# Fitting a Helical Minibinder to a Charged Surface

How do you grip a surface where acids and bases sit side by side? A charge that suits one neighbor can repel the next, and every polar group we cover must give up some of its water. That is our problem with this site, a patch of strands and loops on the UPF0311 protein SAMN03080599_02061 from Eubacteriales.

Here is the target: MMLETDLIMTLKVDIGAHQIVGDTVKGHLKVIPITGGSFEGPGMKGRVIPGGADWNSLIGGKLRHVFAKYTIETDDGELISIENEGYGEDTEPKPFIRTVPRFTVREGSPYDYLRSGVFVGSLKKGDGEFVEIQIFKLR

And here is our starting minibinder, 78 residues long: MSLKGLSPEDKKIVEEAEAIKRKIDKVFHAKEEAVLDFGKKHGLSRREVDEHLEALSIERHAKKQAVTEEAERKIKGR

Folding the sequences together gives this model.
Amino acid sequence: MMLETDLIMTLKVDIGAHQIVGDTVKGHLKVIPITGGSFEGPGMKGRVIPGGADWNSLIGGKLRHVFAKYTIETDDGELISIENEGYGEDTEPKPFIRTVPRFTVREGSPYDYLRSGVFVGSLKKGDGEFVEIQIFKLR
Amino acid sequence: MSLKGLSPEDKKIVEEAEAIKRKIDKVFHAKEEAVLDFGKKHGLSRREVDEHLEALSIERHAKKQAVTEEAERKIKGR
């Protein structure tokens, strides 16, 4: 039996220059600032608020860990906080990483349906200074 | 960058800057692909590939930031 999903959001997340922390007990760590962007999905669209970042580690030379935290704003003015975390290894021709995003919204938000369910993200590096993210909700 | 509220002259400045930044992105995307290809061909570790890509990211961002700053200066100097 195959699990089914619905695409709920596609994001273009703009990023800045890599801030190299270096070798740590958690692997080779860099911080990638989030500088803006946009998102779109059924029943919502808007922008990515600058100021978040991705904590990006290469663990044991092979395992990529990502943890991004940032806020998006819908066109109707609602804020949605996102934490998006995952692990991946290099795949050809371009690396991509599956993630488990989590959303936080205010009490009474029209988007409070995001607070529950199981979500999967798929991240792909863009040809510019951005990452493309698709978020799916498990049925 | 939003064009809302900008004069026709300021809109042209922004559009020219964005075109330059797109050219920079095209050049650096090709450089990133070349690093990836070189790493495969010569068996570089992922760490070594990352170091090259990180250097490219820093250079790309600096070049694009300089374009943005020049455009902002032109708009403010009017």
């Amino acid at each position: 039996m195959m699990l089914e999903t619905d695409l709920i959001m596609t994001l273009k997340v703009d990023i800045g220059a890599h801030q190299i922390v270096g070798d740590t007990v958690k692997g080779h760590l860099k911080v990638i600032p989030i500088t803006g962007g946009s998102f779109e999905g059924p029943g919502m669209k808007g922008r990515v608020i600058p100021g978040g970042a991705d904590w990006n580690s290469l663990i044991g030379g092979k395992l990529r860990h990502v943890f991004a935290k940032y806020t998006i704003e819908t066109d109707d003015g609602e804020l949605i906080s996102i934490e998006n975390e995952g692990y991946g290894e290099d795949t050809e021709p371009k690396p991509f990483i599956r993630t488990v995003p989590r959303f936080t919204v205010r009490e009474g938000s029209p988007y409070d349906y995001l607070r529950s369910g199981v979500f999967v993200g798929s991240l792909k590096k863009g040809d510019g200074e951005f990452v493309e993210i698709q978020i799916f909700k498990l049925r | 960058m939003s064009l809302k509220g900008l004069s026709p002259e300021d809109k042209k400045i922004v559009e020219e800057a964005e075109a330059i930044k797109r050219k920079i992105d095209k050049v650096f995307h090709a450089k990133e692909e070349a690093v990836l290809d070189f790493g495969k061909k010569h068996g570089l570790s992922r760490r070594e590939v990352d170091e090259h890509l990180e250097a490219l990211s820093i250079e790309r961002h600096a070049k694009k930031q300089a374009v943005t700053e020049e455009a902002e200066r032109k708009i403010k100097g009017r």

All the structures and binding outcomes we discuss are computed predictions, and none comes from an assay. Each design makes a swap or two in the incumbent, our best binder so far, and is compared with it.

## 1. Arg60Glu

The predicted consequence of Arg60Glu is preserved binding. In the binder's second helix, Arg60 hydrogen-bonds to the backbone of target Asp127 and Gly128, but sits near the positive Lys125. Glutamate loses those bonds and lies against the target's negative Glu129. We may simply be trading one repulsion for another. The incumbent stays.

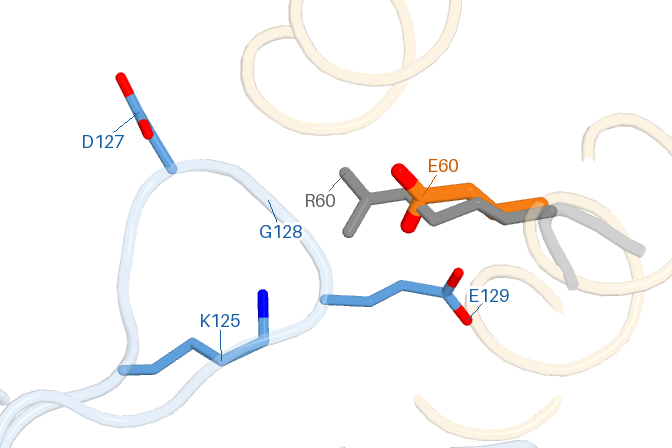
Arg60Glu beside target Lys125, Asp127, Gly128 and Glu129, with the old side chain gray, the new one orange and target residues blue. Dashes in these pictures mark polar contacts in a single prediction; a bond that most other predictions lack is treated as absent in the text.

## 2. Glu54Lys

The thing to know about Glu54Lys is that it greatly weakens the predicted interaction. Glu54, also in the second helix, rests on target Ile20 and forms a salt bridge with Lys30. With lysine, the model finds no reliable placement for the binder, plausibly because two positive charges would now meet. We keep the glutamate.

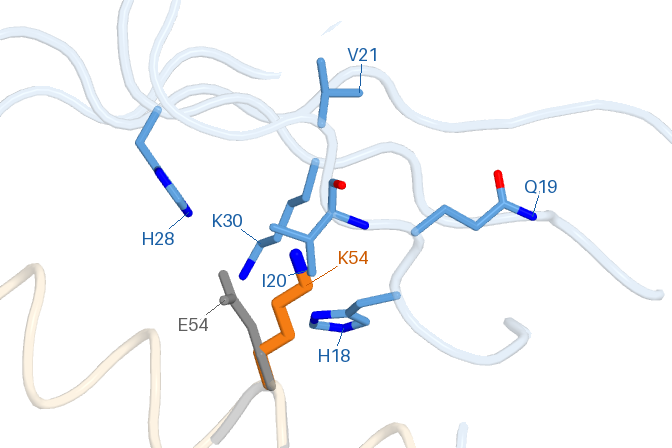
Glu54Lys laid onto the earlier pose, near target His18, Ile20 and Lys30.

## 3. His29Asn

From what the model says, His29Asn likely enhances binding. Histidine, in the first helix, merely leans on target Asp127. The smaller asparagine keeps that contact and adds a hydrogen bond to the same residue's backbone. That seems to outweigh binder Arg60 losing its own backbone bonds to this loop. This design becomes the incumbent.

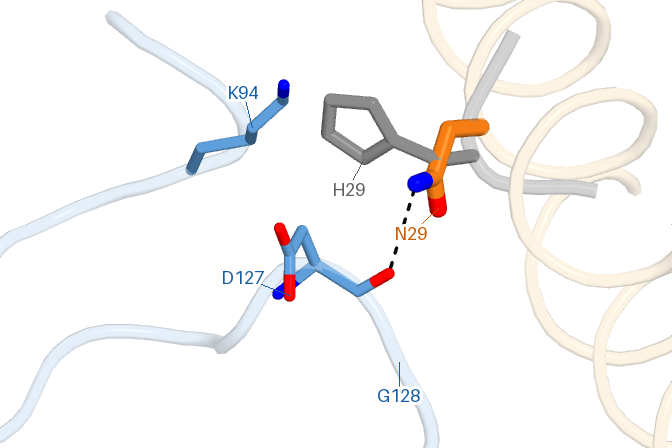
His29Asn with target Lys94, Asp127 and Gly128.

## 4. Ser57Gln and Lys64Asn

With Ser57Gln and Lys64Asn together, the binder is predicted to hold more tightly than the incumbent. Both sit in the second helix. Glutamine keeps serine's contact with target His18 and reaches Glu129 with a hydrogen bond, while asparagine replaces lysine's salt bridge to Glu129 with another. Binder Glu54 also gains a hydrogen bond to His18. We cannot divide the credit, and we carry both swaps forward.

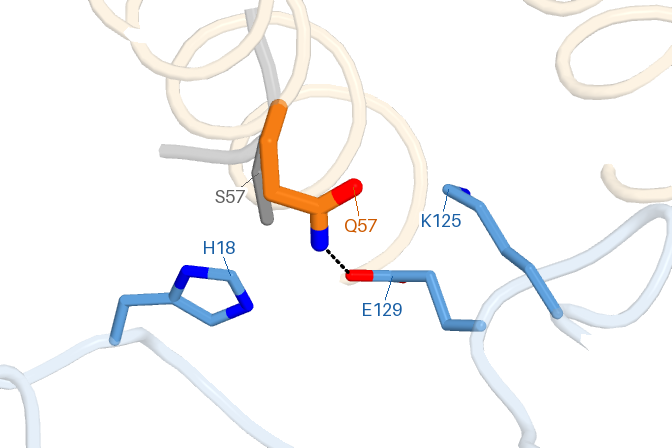
Ser57Gln with target His18, Lys125 and Glu129.

## 5. His61Lys

For His61Lys, the computed consequence is severely weakened binding. The second-helix histidine lies against target Gly16, Ala17 and Glu129, and hydrogen-bonds to that glutamate. You might expect lysine to welcome an acid, yet no convincing complex emerges. Perhaps a flexible chain cannot replace the flat ring's fit. Histidine stays.

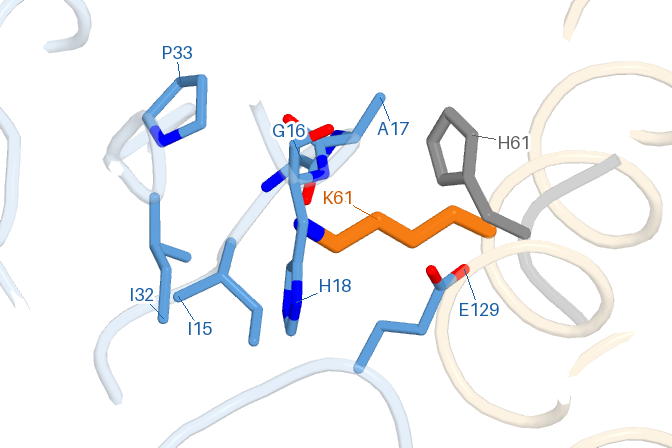
His61Lys laid onto the earlier pose, near target Gly16, Ala17 and Glu129.

## 6. Arg78Gln

What to know about Arg78Gln is that it leaves the predicted interaction essentially alone. This is the loop at the binder's very end, where neither side chain makes lasting contact with the target, so the charge probably matters little. The incumbent stands.

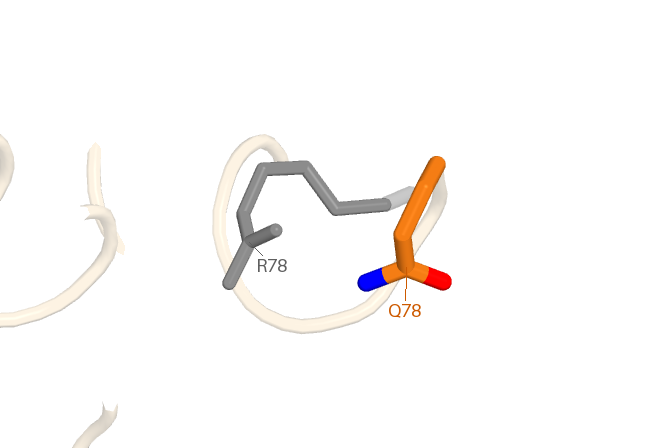
Arg78Gln, with no target residue close enough to draw.

## 7. Asp50Glu and Asn64Lys

According to the model, Asp50Glu with Asn64Lys likely has little effect on binding. In the second helix, the longer Glu50 keeps the salt bridge to target Arg64, adds one to Lys30 and touches Leu58. Binder Lys64 regains its salt bridge to Glu129. But binder Glu54 gives up Lys30 and moves from target His18 to His28. Gains and losses may cancel, and we keep neither swap.

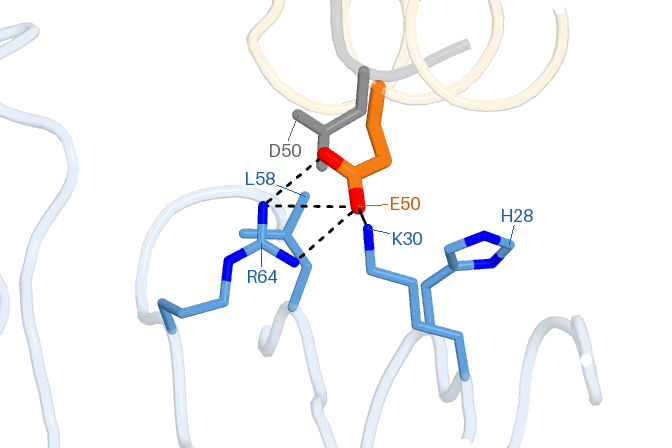
Asp50Glu among target His28, Lys30, Leu58 and Arg64.

## 8. Asp25Gly

The Asp25Gly design is expected to bind far less tightly than the incumbent. Asp25, in the first helix, rests against target Gly128. Glycine only grazes Asp127, and binder Asn29 loses its hold on that residue. Glycine also tends to destabilize helices, so both packing and helical support may suffer. We retain aspartate.

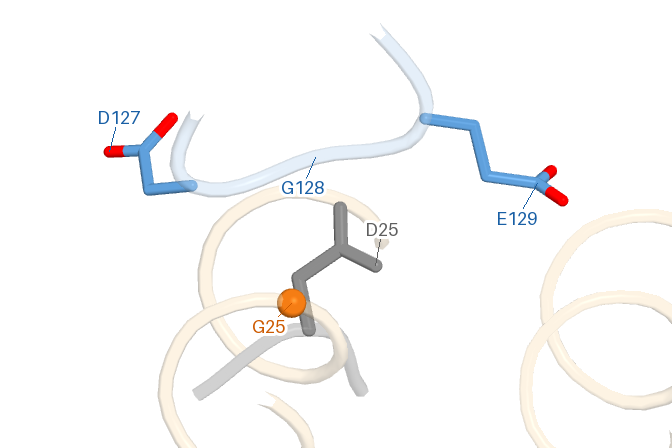
Asp25Gly beside target Asp127, Gly128 and Glu129.

## 9. Glu54Phe

The predicted consequence of Glu54Phe is weaker binding. The ring still contacts target His18 and Ile20, but can supply neither glutamate's hydrogen bond to His18 nor its salt bridge to Lys30. Binder Gln57 trades target Glu129 for the backbone of Gly16 and His18. Nonpolar contact alone appears insufficient here, and the incumbent remains.

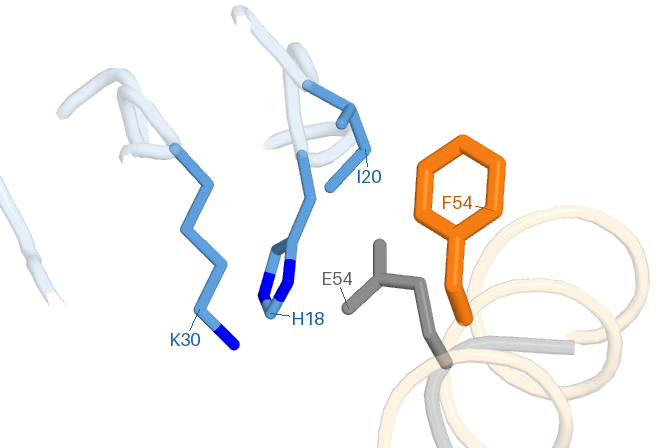
Glu54Phe with target His18, Ile20 and Lys30.

## 10. Lys40Glu

The point about Lys40Glu is that it sharply weakens the modelled interaction. Neither residue at this first-helix position touches the target consistently, yet the binder shifts its placement. The contacts do not explain this result. Lysine stays.

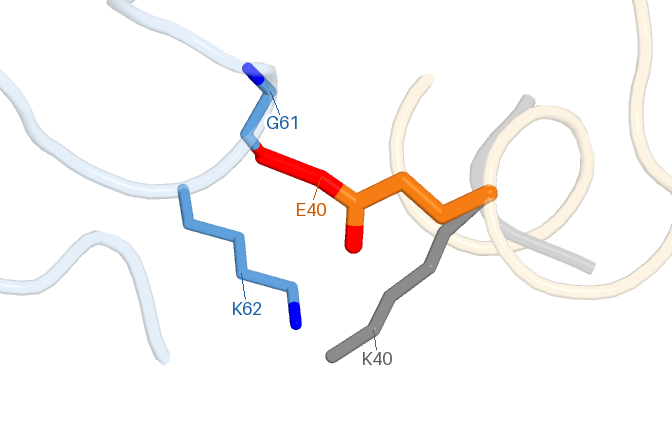
Lys40Glu, with the old binder laid onto the new pose, near target Gly61 and Lys62.

## 11. Glu32Tyr and Asp50Met

From what the model says, Glu32Tyr with Asp50Met likely diminishes binding severely. In the incumbent, first-helix Glu32 pairs with target Lys125, and second-helix Asp50 with target Arg64. Both replacements are neutral and larger, and the binder finds no dependable position. Losing the salt bridges is a reasonable explanation, though we cannot blame either swap alone. Both acids stay.

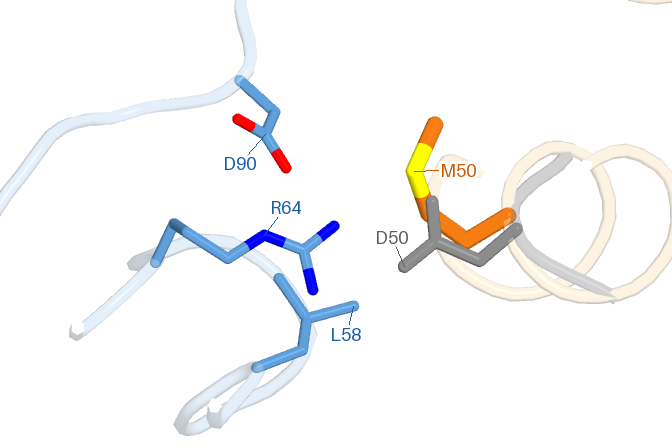
Asp50Met laid onto the earlier pose, near target Leu58, Arg64 and Asp90.

## 12. Asn64Gln

The Asn64Gln design is predicted to bind much less tightly than the incumbent. One extra methylene, and the hydrogen bond to target Glu129 is gone. So are the bonds from binder Gln57 to Glu129 and from binder Glu54 to target His18. Length alone cannot be the trouble, since lysine works here; keeping hold of Glu129 seems to be what counts. We keep asparagine.

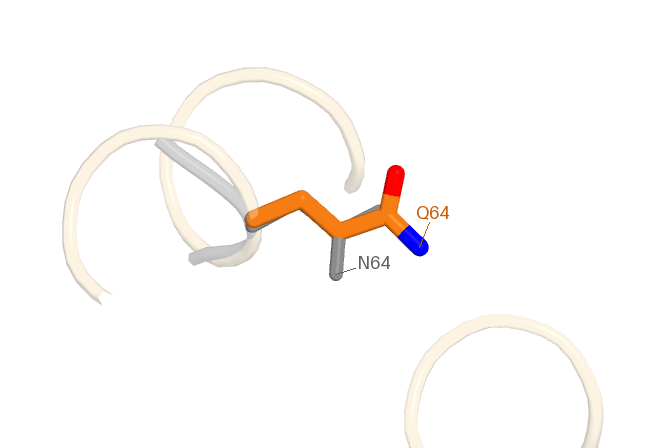
Asn64Gln, with the old binder laid onto the new pose and no target residue close enough to draw.

## 13. Asp25Glu and Leu36Ile

The computed consequence of Asp25Glu with Leu36Ile is weakened binding. In the first helix, glutamate still rests on target Gly128, and isoleucine sits against Pro93, which leucine only brushes. Binder Arg46 even gains contacts along the target loop from Asp90 to Glu92. None of this accounts for the decline, and we leave both swaps behind.

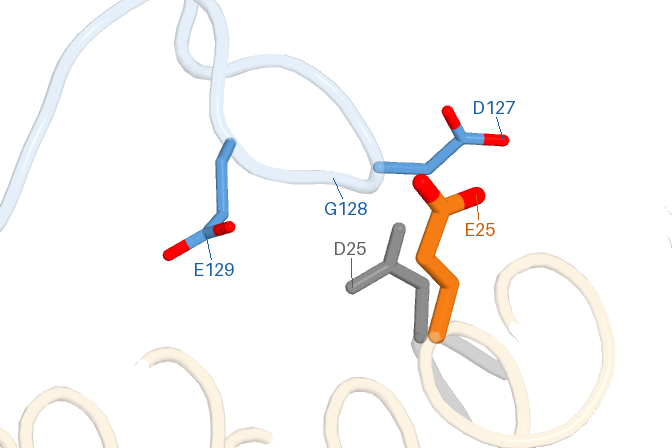
Asp25Glu beside target Asp127, Gly128 and Glu129.

## 14. Asn29Lys

The thing to know about Asn29Lys is that it greatly weakens the predicted interaction. Lysine could in principle pair with target Asp127, but it settles on no partner. Asparagine's backbone hydrogen bond disappears, and binder Gln57 and Arg60 both lose target Glu129. A compact side chain that fits against the loop apparently matters more than opposite charge. Asparagine remains.

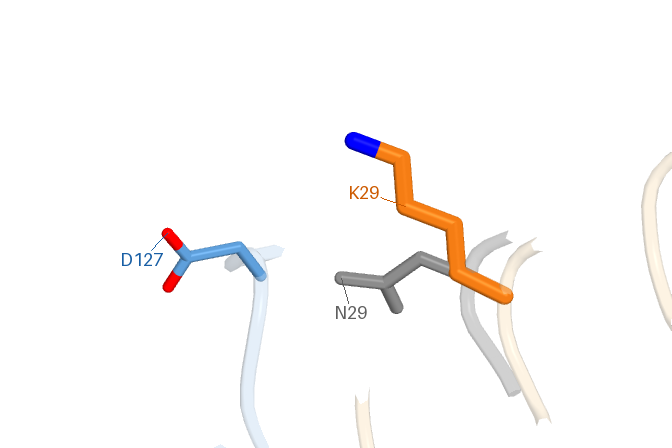
Asn29Lys with target Asp127.

## 15. Arg46Ile

The model suggests that Arg46Ile likely enhances binding. Arginine, in the second helix, forms a salt bridge with target Asp90 but sits near the positive Arg64. Isoleucine sheds both interactions and nestles among target Leu58, Lys62, Thr91, Glu92 and Pro93. Binder Glu32 and Leu36 also pick up target Lys94. Even charged residues have hydrocarbon stems, and this spot seems to reward packing against them. We have a new incumbent.

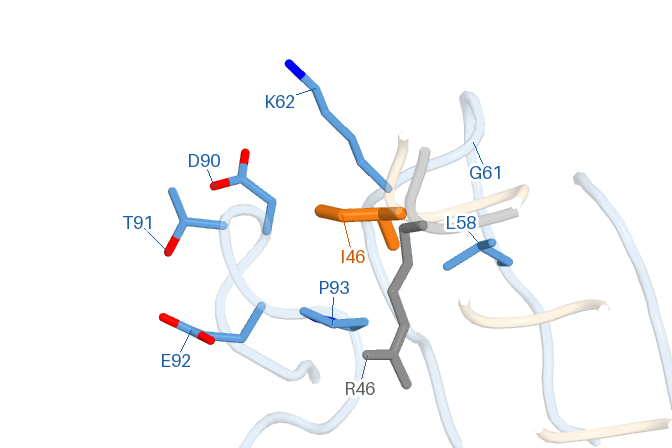
Arg46Ile among target Leu58, Lys62, Asp90, Thr91, Glu92 and Pro93.

## 16. Ile46Glu and Glu54Thr

With Ile46Glu and Glu54Thr, we expect looser binding than the incumbent's. Glu46 abandons isoleucine's packing and sits against the like charge of target Asp90, while the binder's contacts with Lys94 vanish. Thr54 still touches target His18 and Ile20, but loses the hydrogen bond to His18 and offers Lys30 only a hydrogen bond, although binder Asp50 now forms a salt bridge there. Either swap could be responsible, and we keep neither.

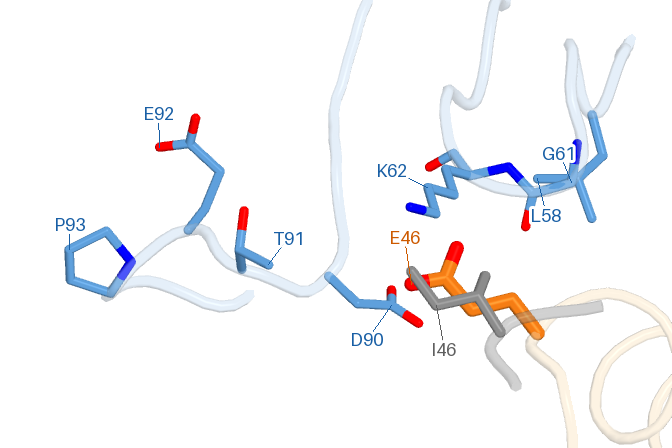
Ile46Glu among target Leu58, Lys62, Asp90, Thr91, Glu92 and Pro93.

## What this target wants

Our best binder is design 15, carrying His29Asn, Arg46Ile, Ser57Gln and Lys64Asn. It is predicted to bind far better than the starting design, with a confidently modelled interface.

Here is its sequence: MSLKGLSPEDKKIVEEAEAIKRKIDKVFNAKEEAVLDFGKKHGLSIREVDEHLEALQIERHAKNQAVTEEAERKIKGR

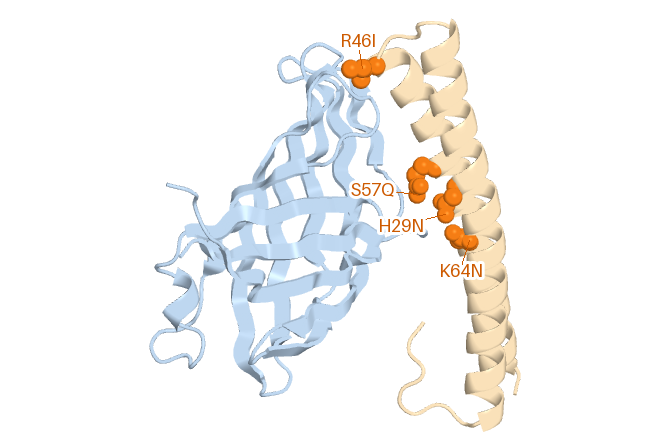
The final complex, with the target pale blue, the binder pale orange and side chains that differ from the start as orange spheres.

The predictions favor a polar interface with a nonpolar anchor: isoleucine at binder position 46, against target Leu58 and the loop around Pro93. They favor acids facing the target's bases, with binder Glu54 at Lys30, Asp50 at Arg64 and Glu32 at Lys94, though positions 32 and 50 are never tested singly.

Along the target loop from Asp127 to Glu129, they favor well-placed side chains: binder Asp25 against Gly128, Asn29 bonding to the backbone of Asp127, and Gln57, His61 and Asn64 converging on Glu129. Binder positions 60 and 78 tolerate the swaps we see.

As for what to avoid, the predictions argue against lysine at binder positions 29, 54 and 61, phenylalanine at 54, glycine at 25, glutamine at 64 and, for reasons unclear, glutamate at 40. On this surface, they favor a charge only where its shape and its neighbors suit it too.